# Designing a nanobody against a DUF1653 domain-containing protein

The target, a DUF1653 domain-containing protein: MSDVPQPGTMWRHYNGKQYEVLAIANIASENPRYPVTVIYVGDNGNIWTRDASDWHRSMTLIEDRKCN

The starting nanobody, numbered sequentially along its chain: QVQLQESGGGLVAAGGSLRLSCAASGNGYSVIYMGWYRQAPGKERELVASINDYGRIRYADSVKGRFTISRDNAKNTVYLAMASLKPEDTAVYYCAALFLPRGGGGGGPDEYYLYWGQGTQVTVSS

Modelled complex:
């Protein structure tokens, strides 16, 4: 799966923890030195990064509707 | 350089209300995520409420229906209106924000982390 998760969406890791996608770095990059990178945050406020190509290995979208 | 300034904490009786505010400043940066986290003694820090530029507002289950987050985009300021306060809401409340350089994109990812305010104590007496 090569889909890049959208900022503002919620995802569940298979370990049970949930994360919010905050931003996507390098969204237009075709340069392997600058891979498309997901910036996300856990419920304790710790920020993580991950190559977008690795996102769907462990993350499942939590279906949610926007509020305002 | 970036800064976050919280205000509005204090002591309040159970059932009462408080309004927290947090102003973010940083020339040359956009703020794309702001939120409130809280930490009580001996507990992990936990999300209370957050708001981002993409339309998502989140609340912890324990505060839904009682707390409301809002943002004044012109001032990069978020507010947390807290109502029906309970003793278990007692904690230090921290403002957090993600700052991104204007223009975004390119470069290394190790510049992404939340900036944290100094914290403001909220104490709810029974």
């Amino acid at each position: 799966m090569s889909d890049v998760p959208q900022p503002g969406t919620m995802w569940r890791h298979y370990n049970g923890k949930q994360y919010e996608v905050l931003a996507i770095a390098n969204i237009a990059s075709e340069n392997p030195r600058y891979p498309v990178t997901v910036i996300y945050v856990g419920d304790n406020g710790n920020i993580w990064t991950r190559d977008a190509s690795d996102w769907h290995r462990s993350m499942t979208l939590i279906e949610d509707r926007k509020c305002n | 350089q970036v800064q976050l300034q919280e205000s509005g904490g204090g002591l309040v009786a159970a059932g009462g209300s408080l309004r927290l505010s947090c102003a973010a400043s940083g020339n040359g940066y956009s703020v794309i995520y702001m939120g409130w986290y809280r930490q009580a003694p001996g507990k992990e820090r936990e999300l209370v409420a957050s708001i981002n530029d993409y339309g998502r507002i989140r609340y912890a289950d324990s505060v839904k229906g009682r707390f409301t987050i809002s943002r004044d985009n012109a001032k990069n300021t978020v507010y947390l209106a807290m109502a029906s306060l309970k003793p278990e809401d007692t904690a230090v409340y921290y403002c957090a924000a993600l700052f991104l350089p204007r223009g975004g994109g390119g470069g290394g990812p190790d510049e992404y982390y939340l900036y944290w305010g100094q914290g403001t104590q909220v104490t709810v007496s029974s």

Nothing here was measured in a lab: every structure and every mutation's effect is a computed prediction.

## CDR2 and the CDR3 side chains

The first mutant was Asn52→Tyr/Arg56→Tyr. In the binder's CDR2, Asn52 hydrogen-bonded to target Glu20, while Arg56 bonded to the backbone of target Gly8, lay against Met10 and Glu20, and formed a salt bridge with Asp64. Predicted binding was weaker, and the nanobody could not be placed reliably. Two bulky, neutral rings probably suited this acidic region poorly, though either might have been responsible.

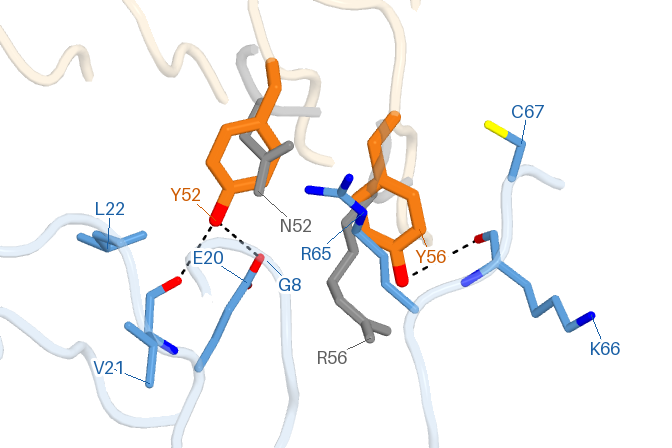
Asn52→Tyr/Arg56→Tyr near target Gly8, Glu20, Val21 and Leu22, with old side chains gray, new ones orange and target residues blue. Only one of the repeated predictions is pictured each time, with dashes for its possible hydrogen bonds; the text goes by what most predictions agree on, which may be fewer bonds.

Tyr112→Asp replaced a CDR3 ring that rested on target Ala25 and Ile39. Predicted affinity fell sharply, leaving no trustworthy pose. A short, charged aspartate is unlikely to cover those nonpolar side chains, and burying it would cost it its surrounding water.

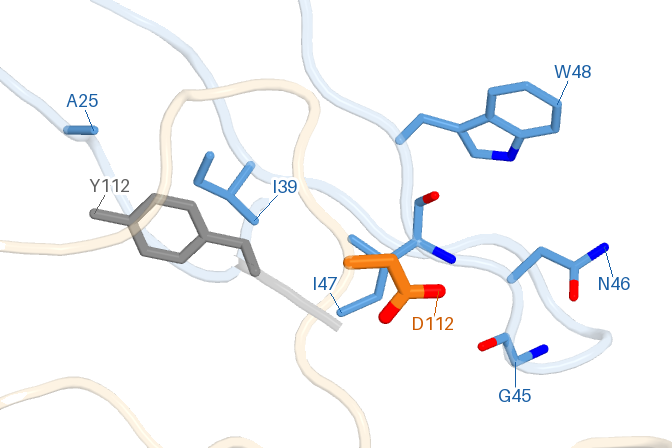
Tyr112→Asp laid onto the earlier pose, near target Ala25, Ile39 and Ile47.

Leu98→Asp put the same acid at a CDR3 position that touched target Leu22. The predicted effect was negative, and the pose was uncertain. The likely problem was again a charge facing a greasy surface.

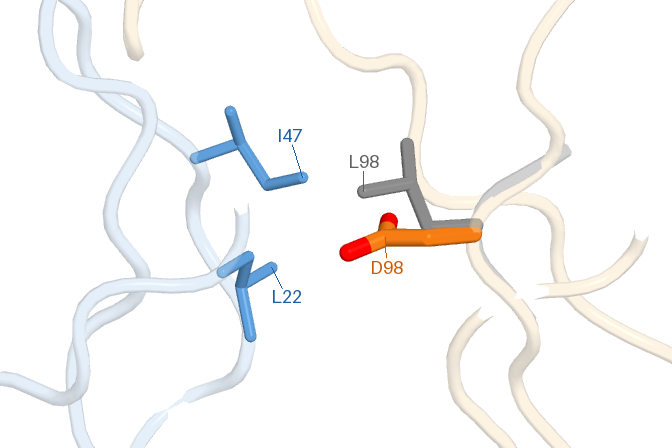
Leu98→Asp laid onto the earlier pose, beside target Leu22 and Ile47.

In Tyr54→Phe/Leu100→Met, the CDR2 tyrosine had contacted target Pro7, and the CDR3 leucine had no steady partner. Predicted binding was essentially unchanged, so the starting sequence remained the working design. Phe54 only grazed Pro7, and Met100 found no lasting contact. Binder Asp110 reached target Ala25 and Asn26 while Asn52 lost its bond to target Glu20, so gains and losses may have cancelled.

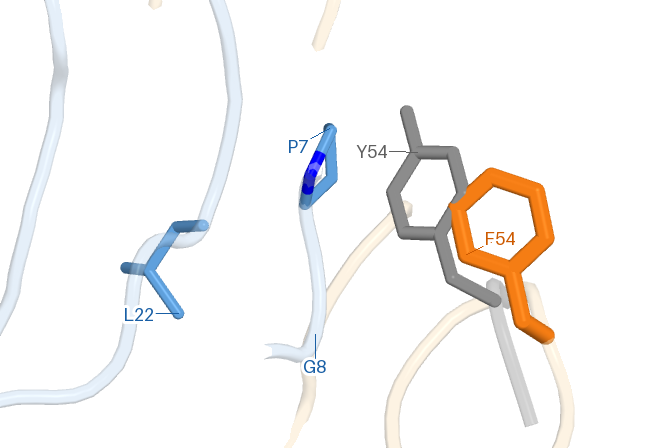
Tyr54→Phe beside target Pro7, Gly8 and Leu22.

Leu98→Tyr offered target Leu22 a ring in place of the binder's leucine. The predicted effect was neutral, and the mutation was not kept. Tyr98 spread across target Leu22, Ala23, Ile39 and Ile47, but binder Tyr112 lost touch with Ala25. The site apparently had room for a larger, mostly nonpolar residue without rewarding it.

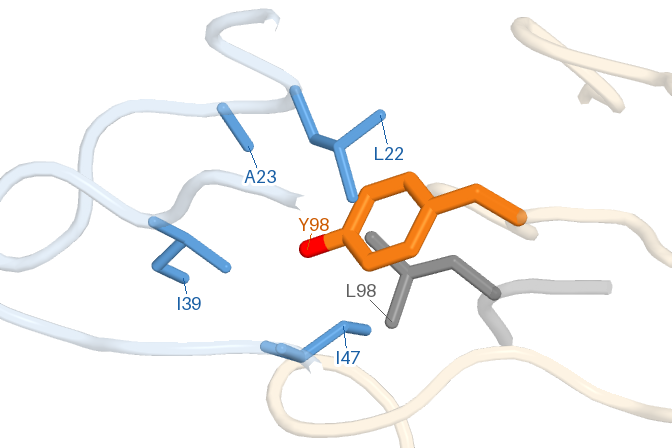
Leu98→Tyr among target Leu22, Ala23, Ile39 and Ile47.

## Around the target's strands

Tyr33→Pro/Gly105→Leu changed a CDR1 tyrosine lying on target Leu22 and a CDR3 glycine with no steady contact. This mutant was a poorer predicted binder, with no dependable placement. Proline removes the ring and constrains the backbone, which could explain the result, but so could replacing a flexible glycine.

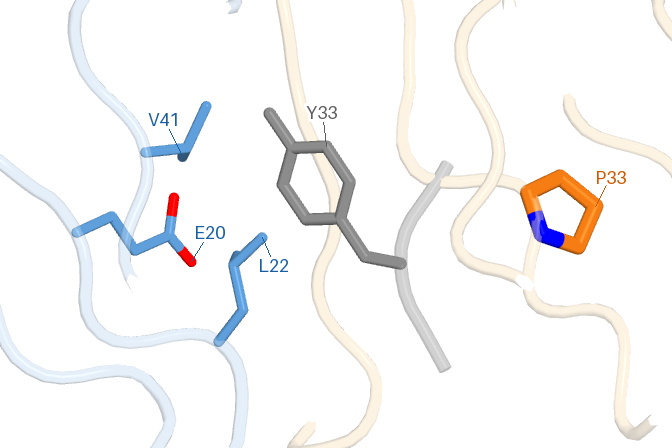
Tyr33→Pro laid onto the earlier pose, near target Glu20, Leu22 and Val41.

Next came Gly55→Thr/Leu114→Gly. The CDR2 glycine had no regular partner, while the CDR3 leucine sat against target Gly45 and Ile47. Predicted affinity held level, and the working design stayed as it was. Thr55 met target Gly8, and Gly114 only brushed Ile47. Either the leucine contributed little or the threonine made up for its loss.

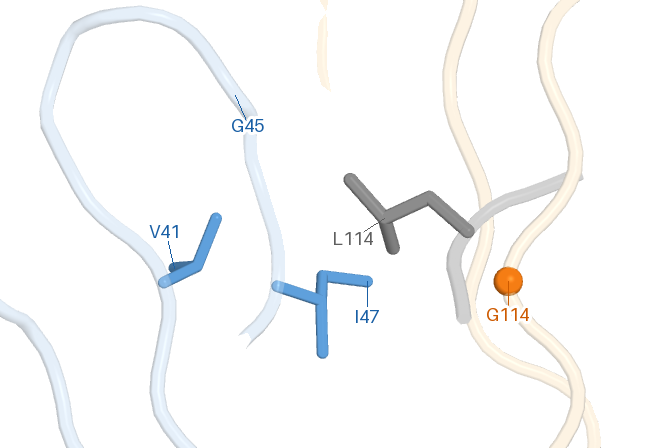
Leu114→Gly near target Val41, Gly45 and Ile47.

Ser50→Glu/Gly106→Glu added acids at a CDR2 serine just within reach of target Glu20 and at a CDR3 glycine without steady contacts. The pair was predicted to impair binding severely, and no convincing pose emerged. Repulsion between binder Glu50 and target Glu20 is plausible, although Glu106 may also have contributed.

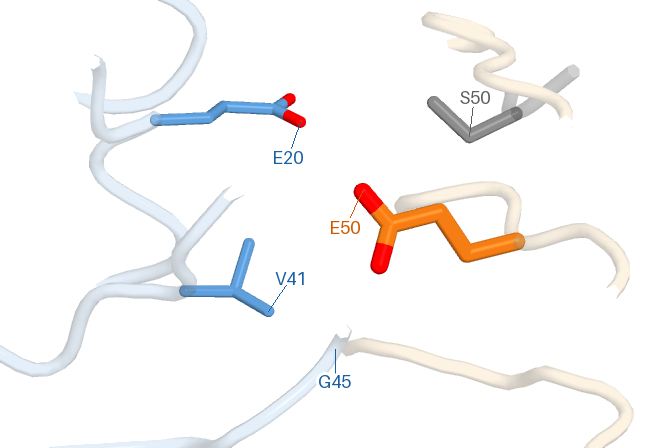
Ser50→Glu near target Glu20, Val41 and Gly45.

Leu98→Gln returned to the binder leucine on target Leu22 with a polar, uncharged side chain. Predicted affinity fell, and the placement became unreliable. With aspartate also unfavorable and tyrosine tolerated, this position seemed to need nonpolar surface, and avoiding a charge was not enough.

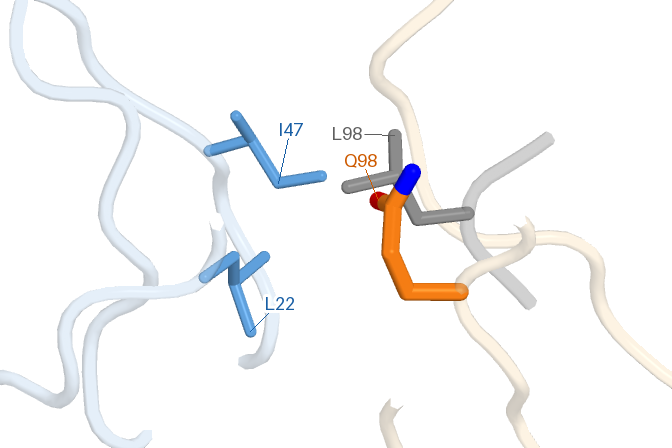
Leu98→Gln beside target Leu22 and Ile47.

Ile32→Phe enlarged a CDR1 residue that only skimmed target Leu22 and Ala23. The predicted effect was negative. With the pose unresolved, crowding by the ring is only a guess.

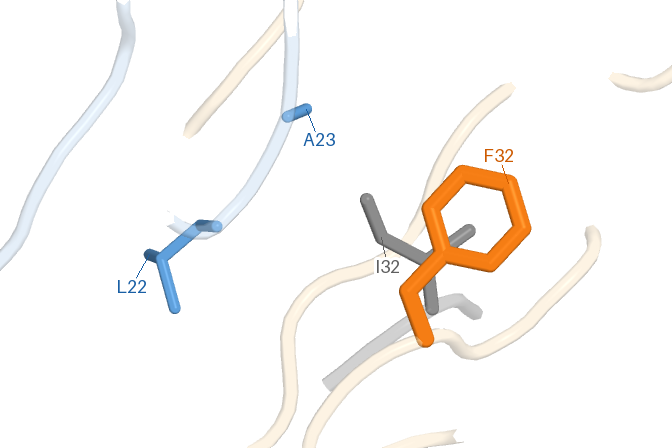
Ile32→Phe next to target Leu22 and Ala23.

## The CDR3 loop and position 32

Gly107→Ile added a side chain where CDR3 had made only glancing contact with target Asn26. Predicted binding was stronger, and this mutant became the working design. Ile107 lay against target Ala25 and made a backbone-to-backbone hydrogen bond with Asn26. The pose also shifted: binder framework residue Tyr37 bonded to the backbone of target Gly45, while Leu47 gave up a backbone bond to target Asp43 and settled against Asn44 and Gly45. Replacing a glycine in this glycine-rich loop may have helped it hold a useful shape.

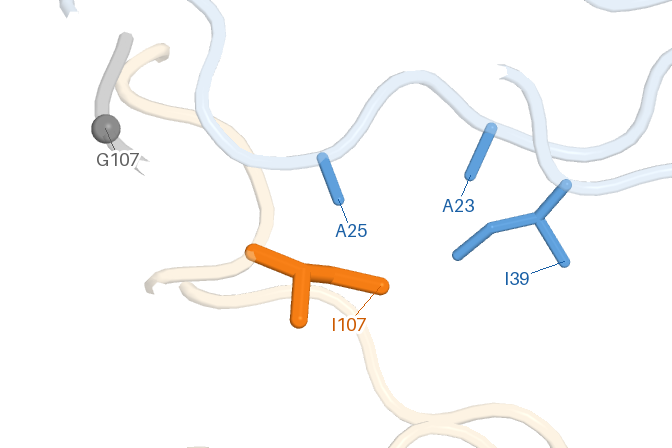
Gly107→Ile near target Ala23, Ala25 and Ile39, with the old binder laid onto the new pose.

On that background, Ile32→Leu reshaped the binder side chain at the fringe of target Leu22 and Ala23. It was predicted to impair binding. Leucine made the same faint contacts, so they do not explain the drop.

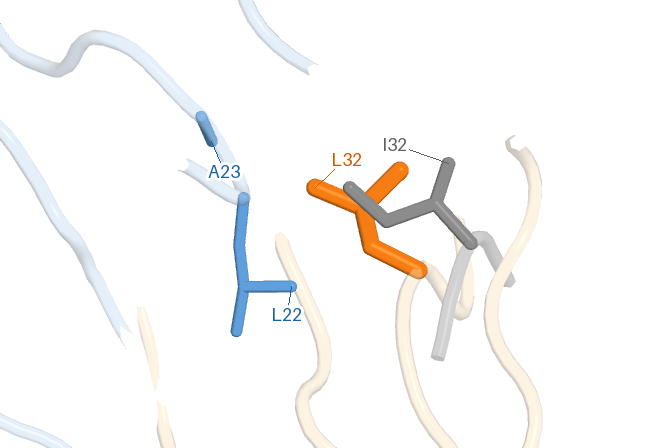
Ile32→Leu next to target Leu22 and Ala23.

Pro101→Arg altered a CDR3 residue with no steady target contact. Predicted affinity rose, and the arginine joined the working design. It had no steady partner either, but elsewhere binder Leu98 reached target Ile39, Ile107 reached Ser29, and Glu111 reached Ala25. The benefit was probably indirect, perhaps because removing proline let the loop settle differently.

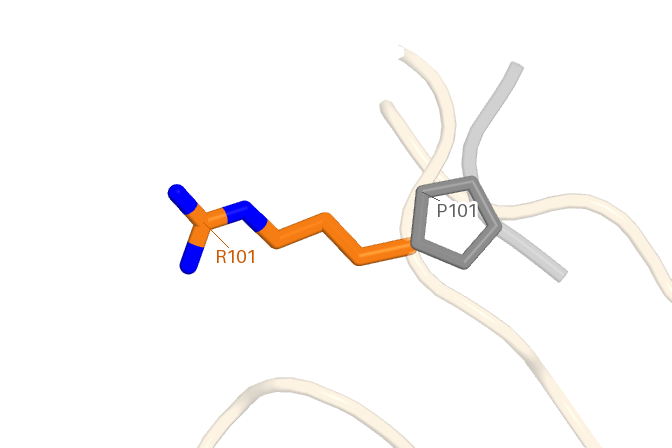
Pro101→Arg, with no target residue close enough to be drawn.

Ile32→Leu/Asn52→Ser combined the earlier CDR1 swap with a smaller CDR2 residue. By then binder Ile32 rested on target Leu22 and Ala23, and Asn52 hydrogen-bonded to target Glu20. The predicted effect was positive, and both mutations were carried forward. Leu32 kept the Ala23 contact, and Ser52 preserved the bond to Glu20. Leucine's earlier showing makes it tempting to credit the compact serine, but Arg101 had arrived in between, and serine was never tried alone.

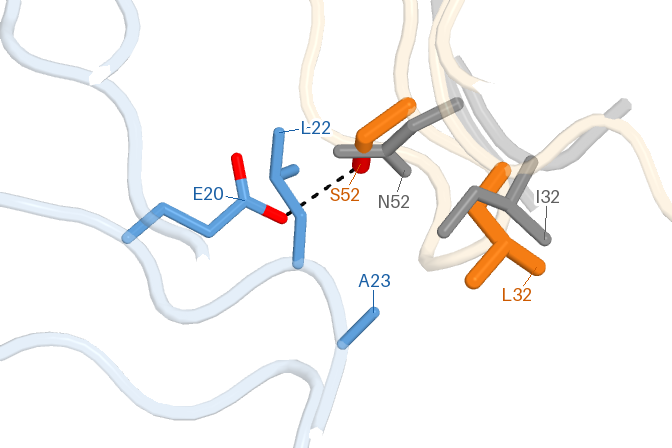
Ile32→Leu/Asn52→Ser near target Glu20, Leu22 and Ala23.

## Facing target residues 20 to 29

Tyr33→Leu/Tyr54→Ile exchanged two binder rings for aliphatic side chains. Tyr33 had covered target Leu22, Val41 and Ile47, while Tyr54 touched target Pro7, Gly8 and Leu22 and hydrogen-bonded to the Leu22 backbone. This was a much poorer predicted binder. Leu33 no longer reached Val41, and Ile54 retained only Gly8. Hydrophobicity alone seemed insufficient without the rings' reach or the hydrogen bond, though the loss cannot be divided between the two sites.

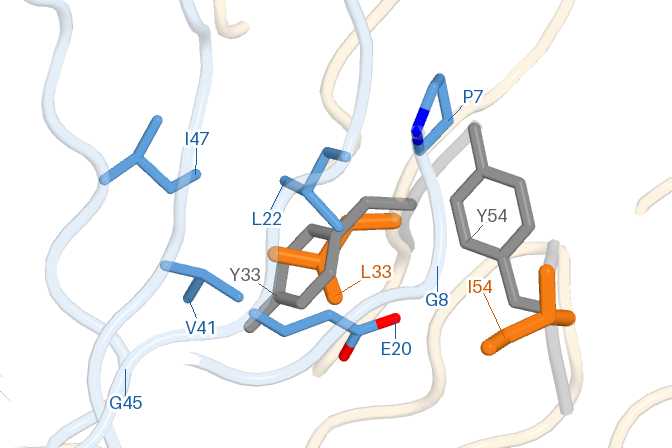
Tyr33→Leu/Tyr54→Ile near target Pro7, Gly8, Leu22, Val41 and Ile47.

Ser52→Arg placed a long, positive side chain where the binder's serine bonded to target Glu20. Predicted binding was far weaker. Arg52 did form a salt bridge with Glu20, and it also reached target Pro7, Gly8 and the Leu22 backbone. But the pose moved, pulling binder Tyr33 off target Val41 and Ile47, and Leu32 off Ala23. The arginine's bulk probably cost more in packing than its charge repaid.

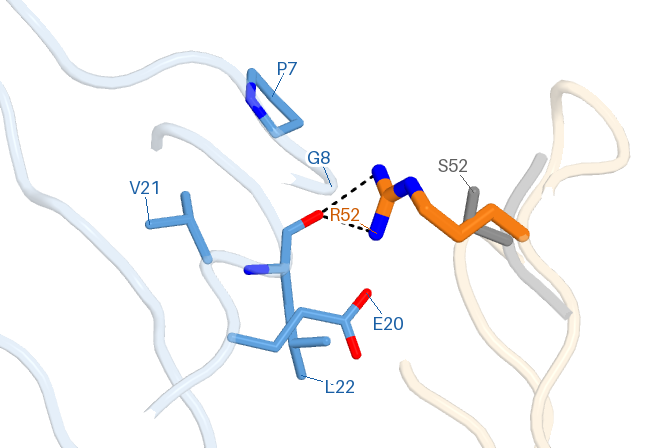
Ser52→Arg near target Pro7, Gly8, Glu20 and Leu22, with the old binder laid onto the new pose.

Glu111→Asp shortened a CDR3 side chain that lay against target Ala25 and hydrogen-bonded to the Asn26 backbone. Predicted affinity dropped steeply. Asp111 made no steady target contact, and since the charge was the same, lost reach is the likely cause.

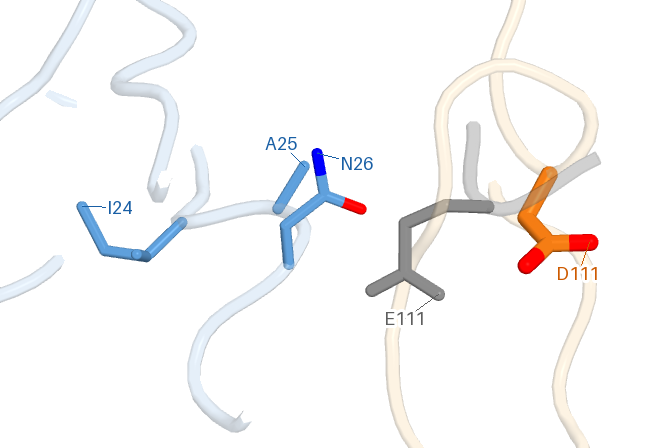
Glu111→Asp near target Ile24, Ala25 and Asn26.

Tyr54→Trp/Ile107→Ser enlarged the CDR2 ring at target Pro7, Gly8 and Leu22, and shrank the CDR3 residue then touching target Asn26 and Ser29. The pair was predicted to improve binding and was kept. Trp54 retained Pro7, Gly8 and the hydrogen bond to the Leu22 backbone, and Ser107 met target Ala28. Binder Leu98 moved from target Leu22 to Ile47. Tryptophan offers a broad face and a hydrogen-bond donor, which may suit this spot, and position 107 apparently did not need a large hydrophobic group. Neither mutation was isolated.

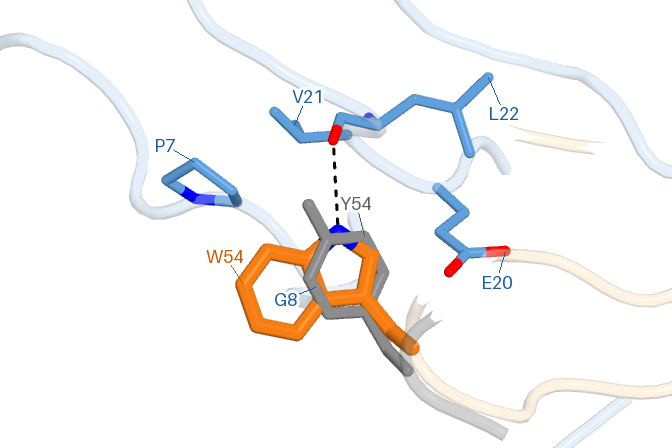
Tyr54→Trp near target Pro7, Gly8, Glu20, Val21 and Leu22.

## The whole interface

That last mutant was the best overall, with a confidently modelled interface and far stronger predicted binding than the start. It carried Ile32→Leu/Asn52→Ser/Tyr54→Trp/Pro101→Arg/Gly107→Ser.

Its sequence: QVQLQESGGGLVAAGGSLRLSCAASGNGYSVLYMGWYRQAPGKERELVASISDWGRIRYADSVKGRFTISRDNAKNTVYLAMASLKPEDTAVYYCAALFLRRGGGGSGPDEYYLYWGQGTQVTVSS

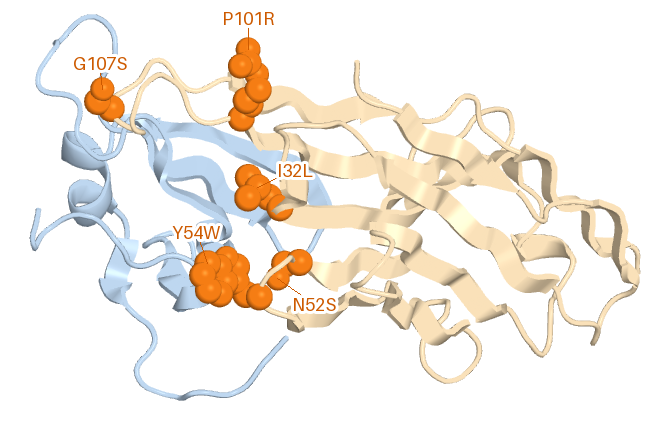
The final complex, with the target pale blue, the binder pale orange and side chains that differ from the start as orange spheres.

The predictions favor nonpolar cover for the target's strands. Binder Tyr33 spans target Leu22, Val41 and Ile47, Tyr112 covers Ala25, Ile39 and Thr49, and position 98 does best with a hydrophobic or aromatic side chain. Beside this patch, the binder's framework residues Tyr37 and Leu47 meet the target around Asn44 and Gly45.

At the acidic edge, they favor a small hydrogen-bonding residue at binder position 52 facing target Glu20. Binder Arg56 and Arg58 supply salt bridges to that glutamate, and Arg58 also pairs with target Asp43. Position 54 appears to suit an aromatic ring over target Pro7 and Gly8, perhaps best one that can also bond to the Leu22 backbone.

In CDR3, the preferred designs replace Pro101 and Gly107, and the loop hydrogen-bonds to the backbone of target Ile24 and Asn26 through binder Arg102 and Asp110. Glutamate is favored over aspartate at binder position 111, even though the final model shows no steady contact there.

The predictions argue against acids on the hydrophobic patch, glutamine at binder position 98 and bulk at position 52. Less certainly, since these changes came in pairs, they disfavor an added acid near target Glu20 and the loss of the binder's rings at positions 33 and 54.